Student: What is the starting design, and how does it sit? It is a nanobody against a RusA family crossover junction endodeoxyribonuclease from Megamonas funiformis.

Target: MKEPITPTKEMLDRELQLILPIGKSVNHCYITTRNGIKILNKEAKQWFKTVEQIIKQEVLIQGWTKTELTKIVAEAKVYWKDYRTRDTNNLDKNLCDALEGIVLDNDCYLLIRWIDWEVDKNNPRIELKIRVFNPKKDKWIFLTEPLAGRYFSVNIENVAERKKKEG

Starting nanobody: EVQLVESGGGTVQPGGSLRLSCEVSGTNFLIIGMGWDRQAPGKQRELVATISNTGRIKYADSVKGRFAISRDKDKNTVYLEMNNLKPEDTAVYYCDVRSYDYDINGLVNSWGQGTQVTVSS

Co-folded model of the target and the binder:
Amino acid sequence: MKEPITPTKEMLDRELQLILPIGKSVNHCYITTRNGIKILNKEAKQWFKTVEQIIKQEVLIQGWTKTELTKIVAEAKVYWKDYRTRDTNNLDKNLCDALEGIVLDNDCYLLIRWIDWEVDKNNPRIELKIRVFNPKKDKWIFLTEPLAGRYFSVNIENVAERKKKEG
Amino acid sequence: EVQLVESGGGTVQPGGSLRLSCEVSGTNFLIIGMGWDRQAPGKQRELVATISNTGRIKYADSVKGRFAISRDKDKNTVYLEMNNLKPEDTAVYYCDVRSYDYDINGLVNSWGQGTQVTVSS
Repeated sequence: MKEPITPTKEMLDRELQLILPIGKSVNHCYITTRNGIKILNKEAKQWFKTVEQIIKQEVLIQGWTKTELTKIVAEAKVYWKDYRTRDTNNLDKNLCDALEGIVLDNDCYLLIRWIDWEVDKNNPRIELKIRVFNPKKDKWIFLTEPLAGRYFSVNIENVAERKKKEG
Repeated sequence: EVQLVESGGGTVQPGGSLRLSCEVSGTNFLIIGMGWDRQAPGKQRELVATISNTGRIKYADSVKGRFAISRDKDKNTVYLEMNNLKPEDTAVYYCDVRSYDYDINGLVNSWGQGTQVTVSS
């Protein structure tokens, strides 16, 4: 995996919006040949064909240029057809495969974030908002000082003030 | 399976206006795109306007600037506002819907019965 580039201001301002049909989970997309090799079943092939057509049309219409060596965030919301128990993580591989080569160069740079789910029996779908990863908006904060004060008899005010003076 | 309900056709004088509607209903599908075709007597069916499911619009050159396609984001309804109508706009207008049908796992093209639009003095 090559080091990602630093995005330009123009890259950070772009967004691609997609509405895709829900595909089957990865566990239900393949059949096993007598040699033990997994290949796509007919329904999965049709889904990929449809989704490829949609994505290719939308990138042209919306002016999206395929990215190279660039981290991409895909914020996703699924509308299931019913309340049966489902796991959105089972859709990730198929979404990555469908976007690769059209939206971005390699799915190793793709970050899918499942934001929410709902039920819409009439129009089951996946809504995607695709953008370049933004270091200012997507800042990761892992450790916080106040957590230690909440679980122990420690005066958190004293700890925080000492750190400000030293830093 | 999707079902279409068309309305709004009629007869108008040149320079007049009409608004066509097409409501799409059903369960277990996803609309890929919606639009309008037309067919005049003795001519081939032609695309008039389309709108994608993300709201992107395309028009035939012959209607650009006079016709406006739109959709209601709260309903699966597509509209065609037709302004400054000319005799050459006389045709049967068809609602044209492309959808993914989850019951067959495939694309389906659906058309309405058509609505006559006549522009004459």

Tutor: Its CDR1 lies against target I19 to P21 and the loop around N123. CDR2 meets I19, E58, I61 and Q62, while CDR3 reaches P21, P124 and the helix bearing E43 and T50. Numbering is sequential along each chain, not an antibody scheme. All structures and binding changes here are computed predictions, not observations.

Student: What does the mutation Y102F do?

Tutor: It is predicted to weaken binding greatly. In CDR3, Y102 packs against target P21, I22 and P124 and hydrogen-bonds to the I22 and P124 backbones. Phenylalanine lacks the hydroxyl, which may explain why no reliable pose emerges in this setting.

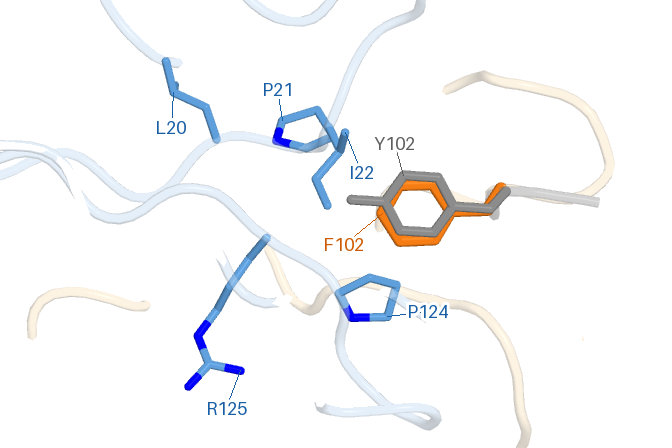
Y102F near target P21, I22 and P124, with the old side chain gray, the new one orange and target residues blue. Dashes in these pictures mark polar contacts in a single prediction; the discussion ignores those that don't recur across predictions.

Student: And L30M?

Tutor: The modelled interface improves, making this the best design so far. Like leucine, this CDR1 methionine contacts target I19, L20, P21 and R125. Its flexibility may let the loop resettle: binder N28 and F29 lose backbone hydrogen bonds to target K121 through N123, while binder I31 gains one to N123 and framework N76 bonds to the N122 backbone.

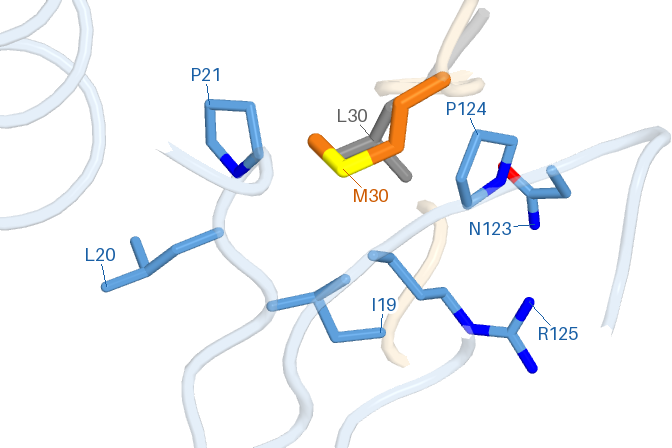
L30M beside target I19, L20, P21 and R125.

Student: How does F29I+T54I+Y102R fare?

Tutor: It badly underperforms the L30M design in silico, with no dependable pose. Binder F29 only grazes the target, and T54 in CDR2 rests on target I19. Putting charged arginine where Y102 lies against prolines is a plausible cause, but the mutations are not separated.

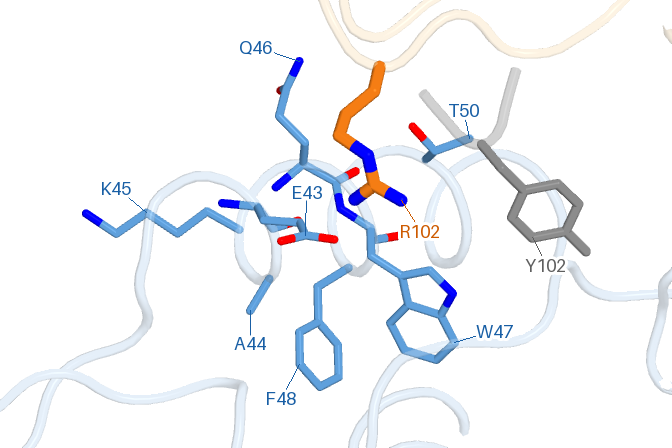
Y102R laid onto the earlier pose, with target E43, Q46, W47 and T50.

Student: What about Y102L+I104S?

Tutor: The pair is predicted to destabilize the complex severely, and its placement is uncertain. Leucine offers neither tyrosine's ring nor its hydroxyl to target I22 and P124. Binder I104 merely brushes Q46, so position 102 is the likelier culprit.

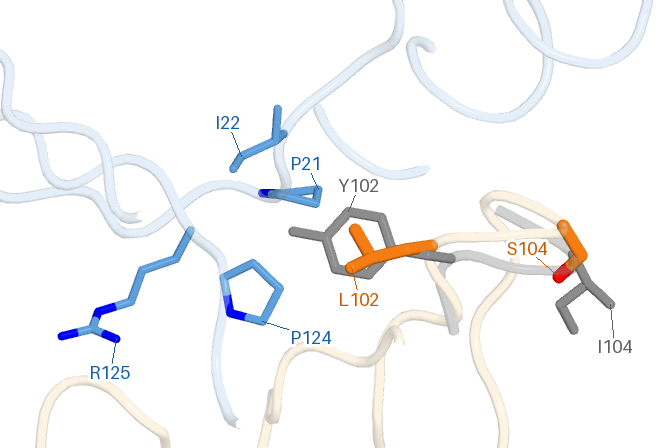
Y102L+I104S with target P21, I22, P124 and R125.

Student: And I31V+T54V+Y102F?

Tutor: The modelled interface deteriorates sharply, leaving no trustworthy pose. Binder I31 bonds to target N123 through its backbone, which valine retains, while T54V removes a hydroxyl near target I19. The earlier loss with Y102F alone could account for this result.

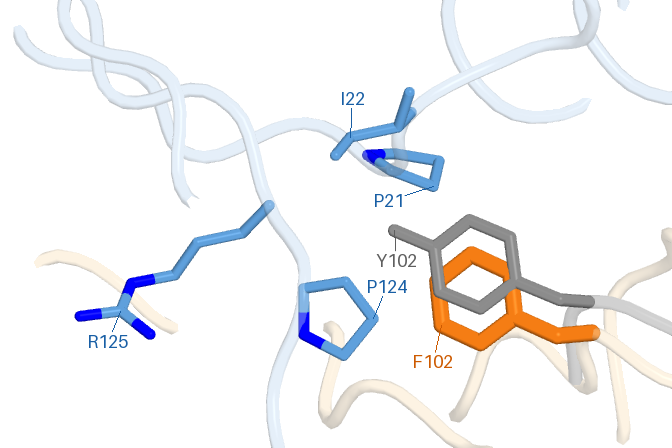
Y102F beside target P21, I22, P124 and R125.

Student: What happens with N28D+Y100D?

Tutor: Predicted binding is much weaker, and no convincing pose forms. Binder N28 hardly touches target K81, but Y100 in CDR3 lies against P21 and T50. Replacing that ring with a short, charged aspartate probably sacrifices useful packing, though N28D may contribute.

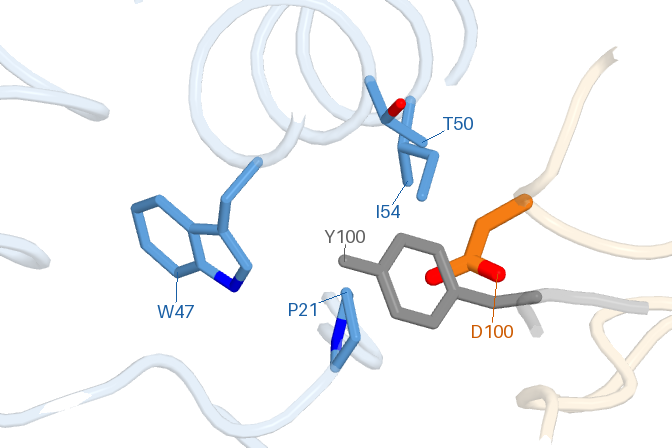
Y100D laid onto the earlier pose, with target P21, W47, T50 and I54.

Student: And G33S?

Tutor: It underperforms heavily in silico. Binder G33 has no lasting target contact, and the serine variant has no reliable pose, so contacts do not explain the loss.

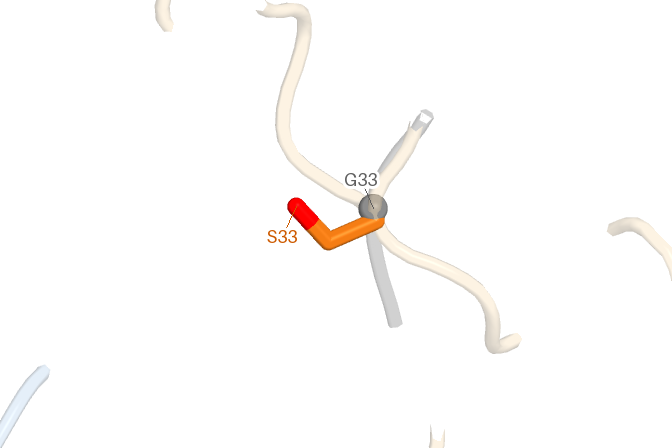
G33S laid onto the earlier pose, with no target residue close enough to draw.

Student: What does F29Y+M30D+I104T do?

Tutor: It is predicted to destabilize the complex greatly, with no clear docking position. Binder F29 and I104 are peripheral, whereas M30 rests on target I19, L20 and P21. A carboxylate would plausibly suit that greasy patch poorly, even with R125 nearby.

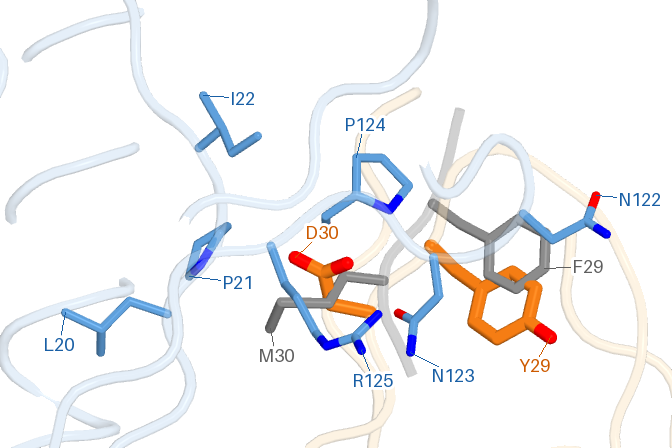
M30D and F29Y near target L20, P21, N123 and R125.

Student: How about M30W+R56M?

Tutor: The modelled interface deteriorates drastically, and the pose is unresolved. Tryptophan may be too bulky for methionine's place by target P21. In CDR2, R56 forms a salt bridge with target E58 and touches I61, and methionine cannot supply that charge. Neither effect is isolated.

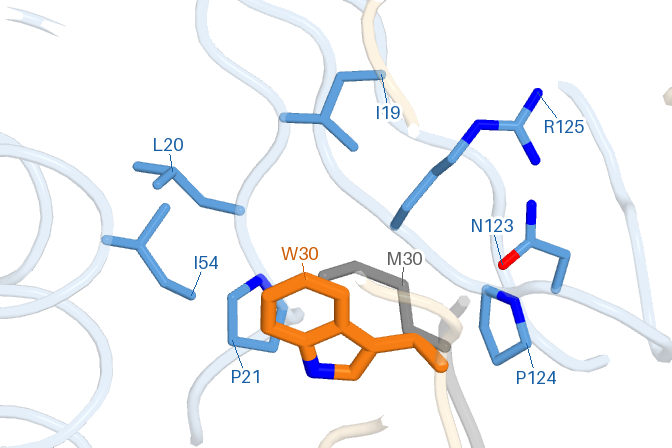
M30W laid onto the earlier pose, with target I19, L20, P21 and R125.

Student: And Y100F+D103A?

Tutor: This is predicted to strengthen binding, and both mutations join L30M in the best design so far. F100 keeps the packing on target P21 and T50, suggesting the hydroxyl is dispensable. Neither residue at binder position 103 makes steady contact, but nearby N105 gains packing on target W47 and a hydrogen bond to the E43 backbone. Either mutation could be responsible.

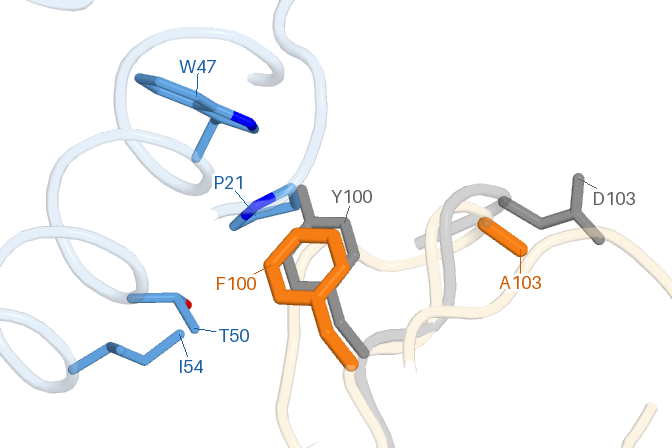
Y100F+D103A with target P21, W47, T50 and I54.

Student: What comes of I31V+Y102V+N105H?

Tutor: It greatly underperforms that new best in silico, without a credible pose. Valine shortens binder I31, which now also packs on target N123, and removes the Y102 ring from P124. Histidine may disturb N105's fit against target E43, Q46, W47 and T50. Any of these could matter.

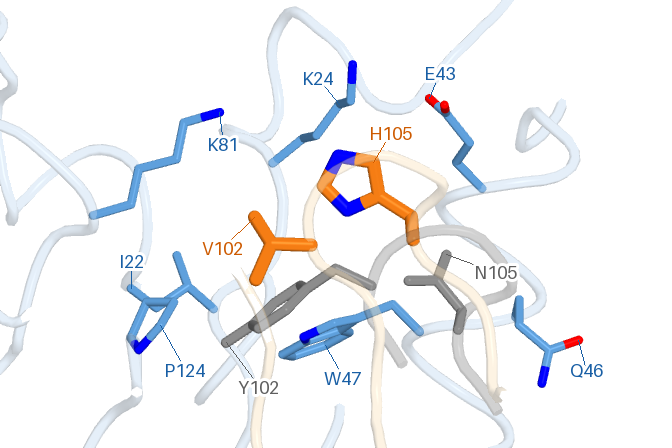
N105H and Y102V near target I22, E43, W47 and P124.

Student: And F100W?

Tutor: Predicted binding weakens sharply. Tryptophan keeps target P21 and T50 and adds Q46 and W47, while binder T54 and N105 gain contacts with E58 and E43, respectively. However, binder I31 loses its hold on target N123, and the R56 salt bridge to E58 breaks. The larger ring may shift the nanobody at the expense of better contacts.

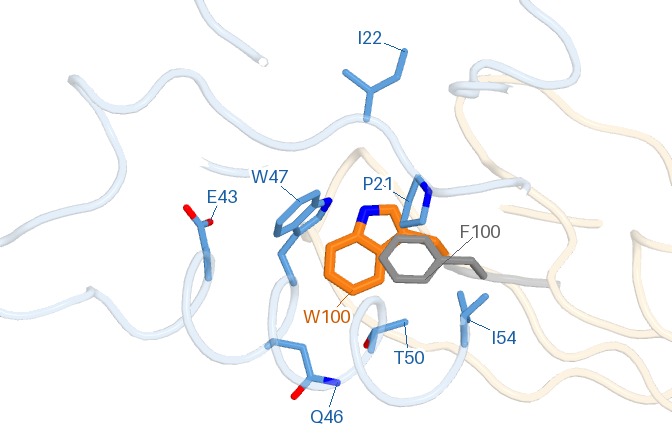
F100W beside target P21, Q46, W47 and T50.

Student: What about F29N+N53L+N105Q?

Tutor: The modelled interface deteriorates greatly. Binder position 29 remains marginal, and L53 in CDR2 still touches target I19. The longer Q105 only packs on target E43, giving up asparagine's hydrogen bonds and its contacts with Q46 and W47. Binder I31's packing, R56's salt bridge and N76's bond to N122 also disappear, so the cause may be shared.

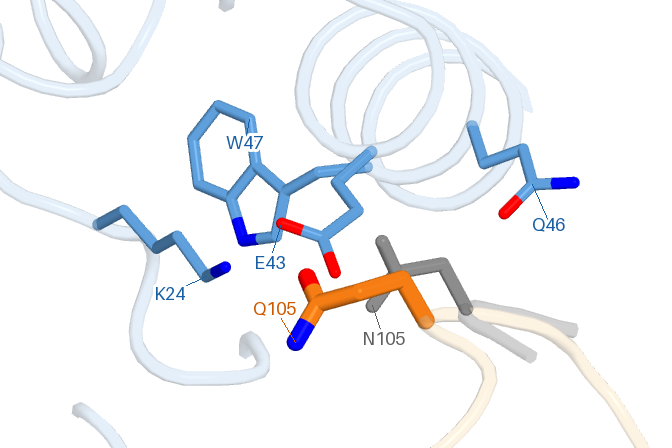
N105Q near target K24, E43, Q46 and W47.

Student: And K58Y?

Tutor: It performs about the same in silico and is not kept. Neither lysine nor tyrosine at this CDR2 position contacts the target consistently, which fits the lack of change.

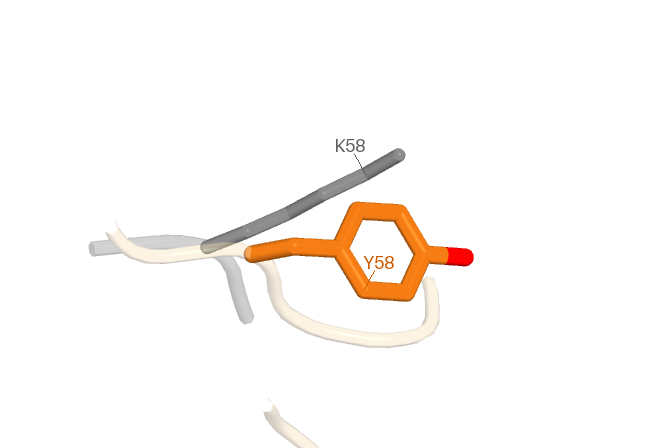
K58Y, with no target residue close enough to draw.

Student: How does G33S+R56A+Y102F fare?

Tutor: It outperforms the best design so far in silico, and all three mutations are kept. The pose shifts. Binder S33 hydrogen-bonds to target Q57, and A56 packs on I61 and Q62. The salt bridge goes, but binder S52 now bonds to E58, and T54 reaches L18. F102 rests on target N123 and P124 without tyrosine's hydrogen bonds. Binder M30 trades I19 and L20 for N123, to which I31 loses its backbone bond.

G33S and Y102F each fare badly alone in earlier designs, so their value appears to depend on context. Shrinking R56 might permit the shift, but no trial isolates that.

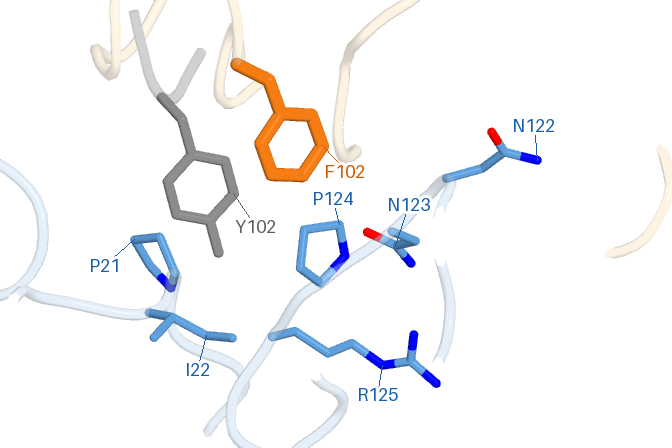
Y102F beside target P21, I22, N123 and P124.

Student: And F100K+F102V?

Tutor: The pair is predicted to destabilize the complex substantially. K100 keeps target P21 but loses T50, and V102 makes no steady contact. Binder M30 regains I19 but leaves N123 and R125, and N105 gains packing on Q46. Losing both rings probably removes too much packing.

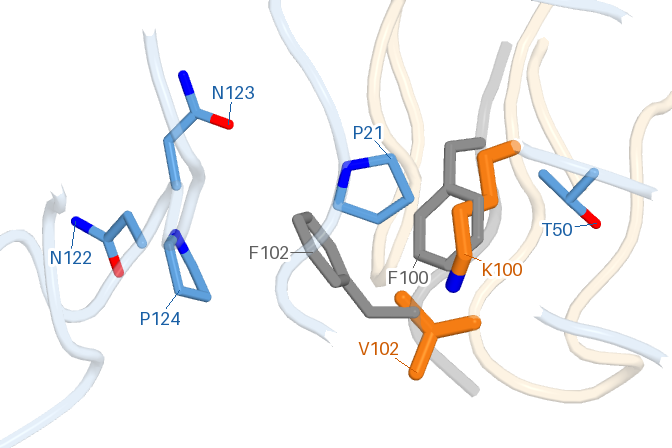
F100K+F102V near target P21, T50, N123 and P124.

Student: Which design is best overall?

Tutor: The one carrying L30M+G33S+R56A+Y100F+Y102F+D103A. It far outperforms the start in silico, with a confidently modelled interface.

Final nanobody: EVQLVESGGGTVQPGGSLRLSCEVSGTNFMIISMGWDRQAPGKQRELVATISNTGAIKYADSVKGRFAISRDKDKNTVYLEMNNLKPEDTAVYYCDVRSFDFAINGLVNSWGQGTQVTVSS

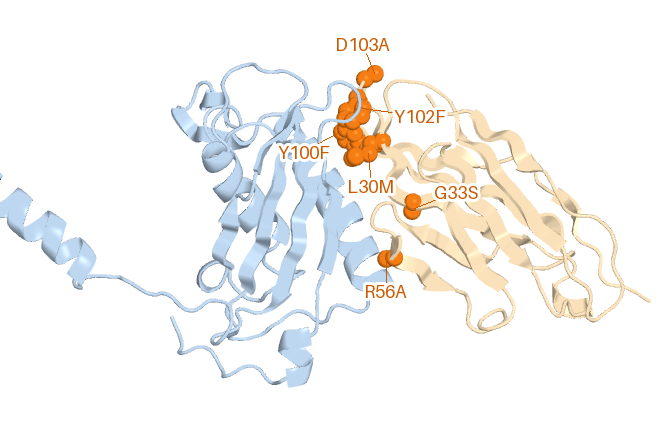
The final complex, with the target pale blue, the binder pale orange and side chains that differ from the start as orange spheres.

Student: So what does this target want from a binder?

Tutor: The predictions favor nonpolar packing around target P21 and P124: flexible methionine at binder position 30 and aromatic rings at 100 and 102. Phenylalanine suits 100, while 102 favors tyrosine in the earlier pose and accepts phenylalanine in the shifted one.

Along the target's helix, the final model pairs binder I32 and L107 with I54, and small A56 with I61 and Q62. Polar side chains supply hydrogen bonds, from binder S33 and R98 to Q57 and from S52 and T54 to E58. Binder I104 and N105 bond to Q46 through their backbones.

The predictions disfavor tryptophan at 100. Less certainly, since these come in combinations, they disfavor charge at 30, 100 or 102, tryptophan at 30, aliphatic residues at 102 and larger replacements for N105. They also favor keeping S33, A56 and F102 together, because a mutation that hurts alone can belong to a better combination.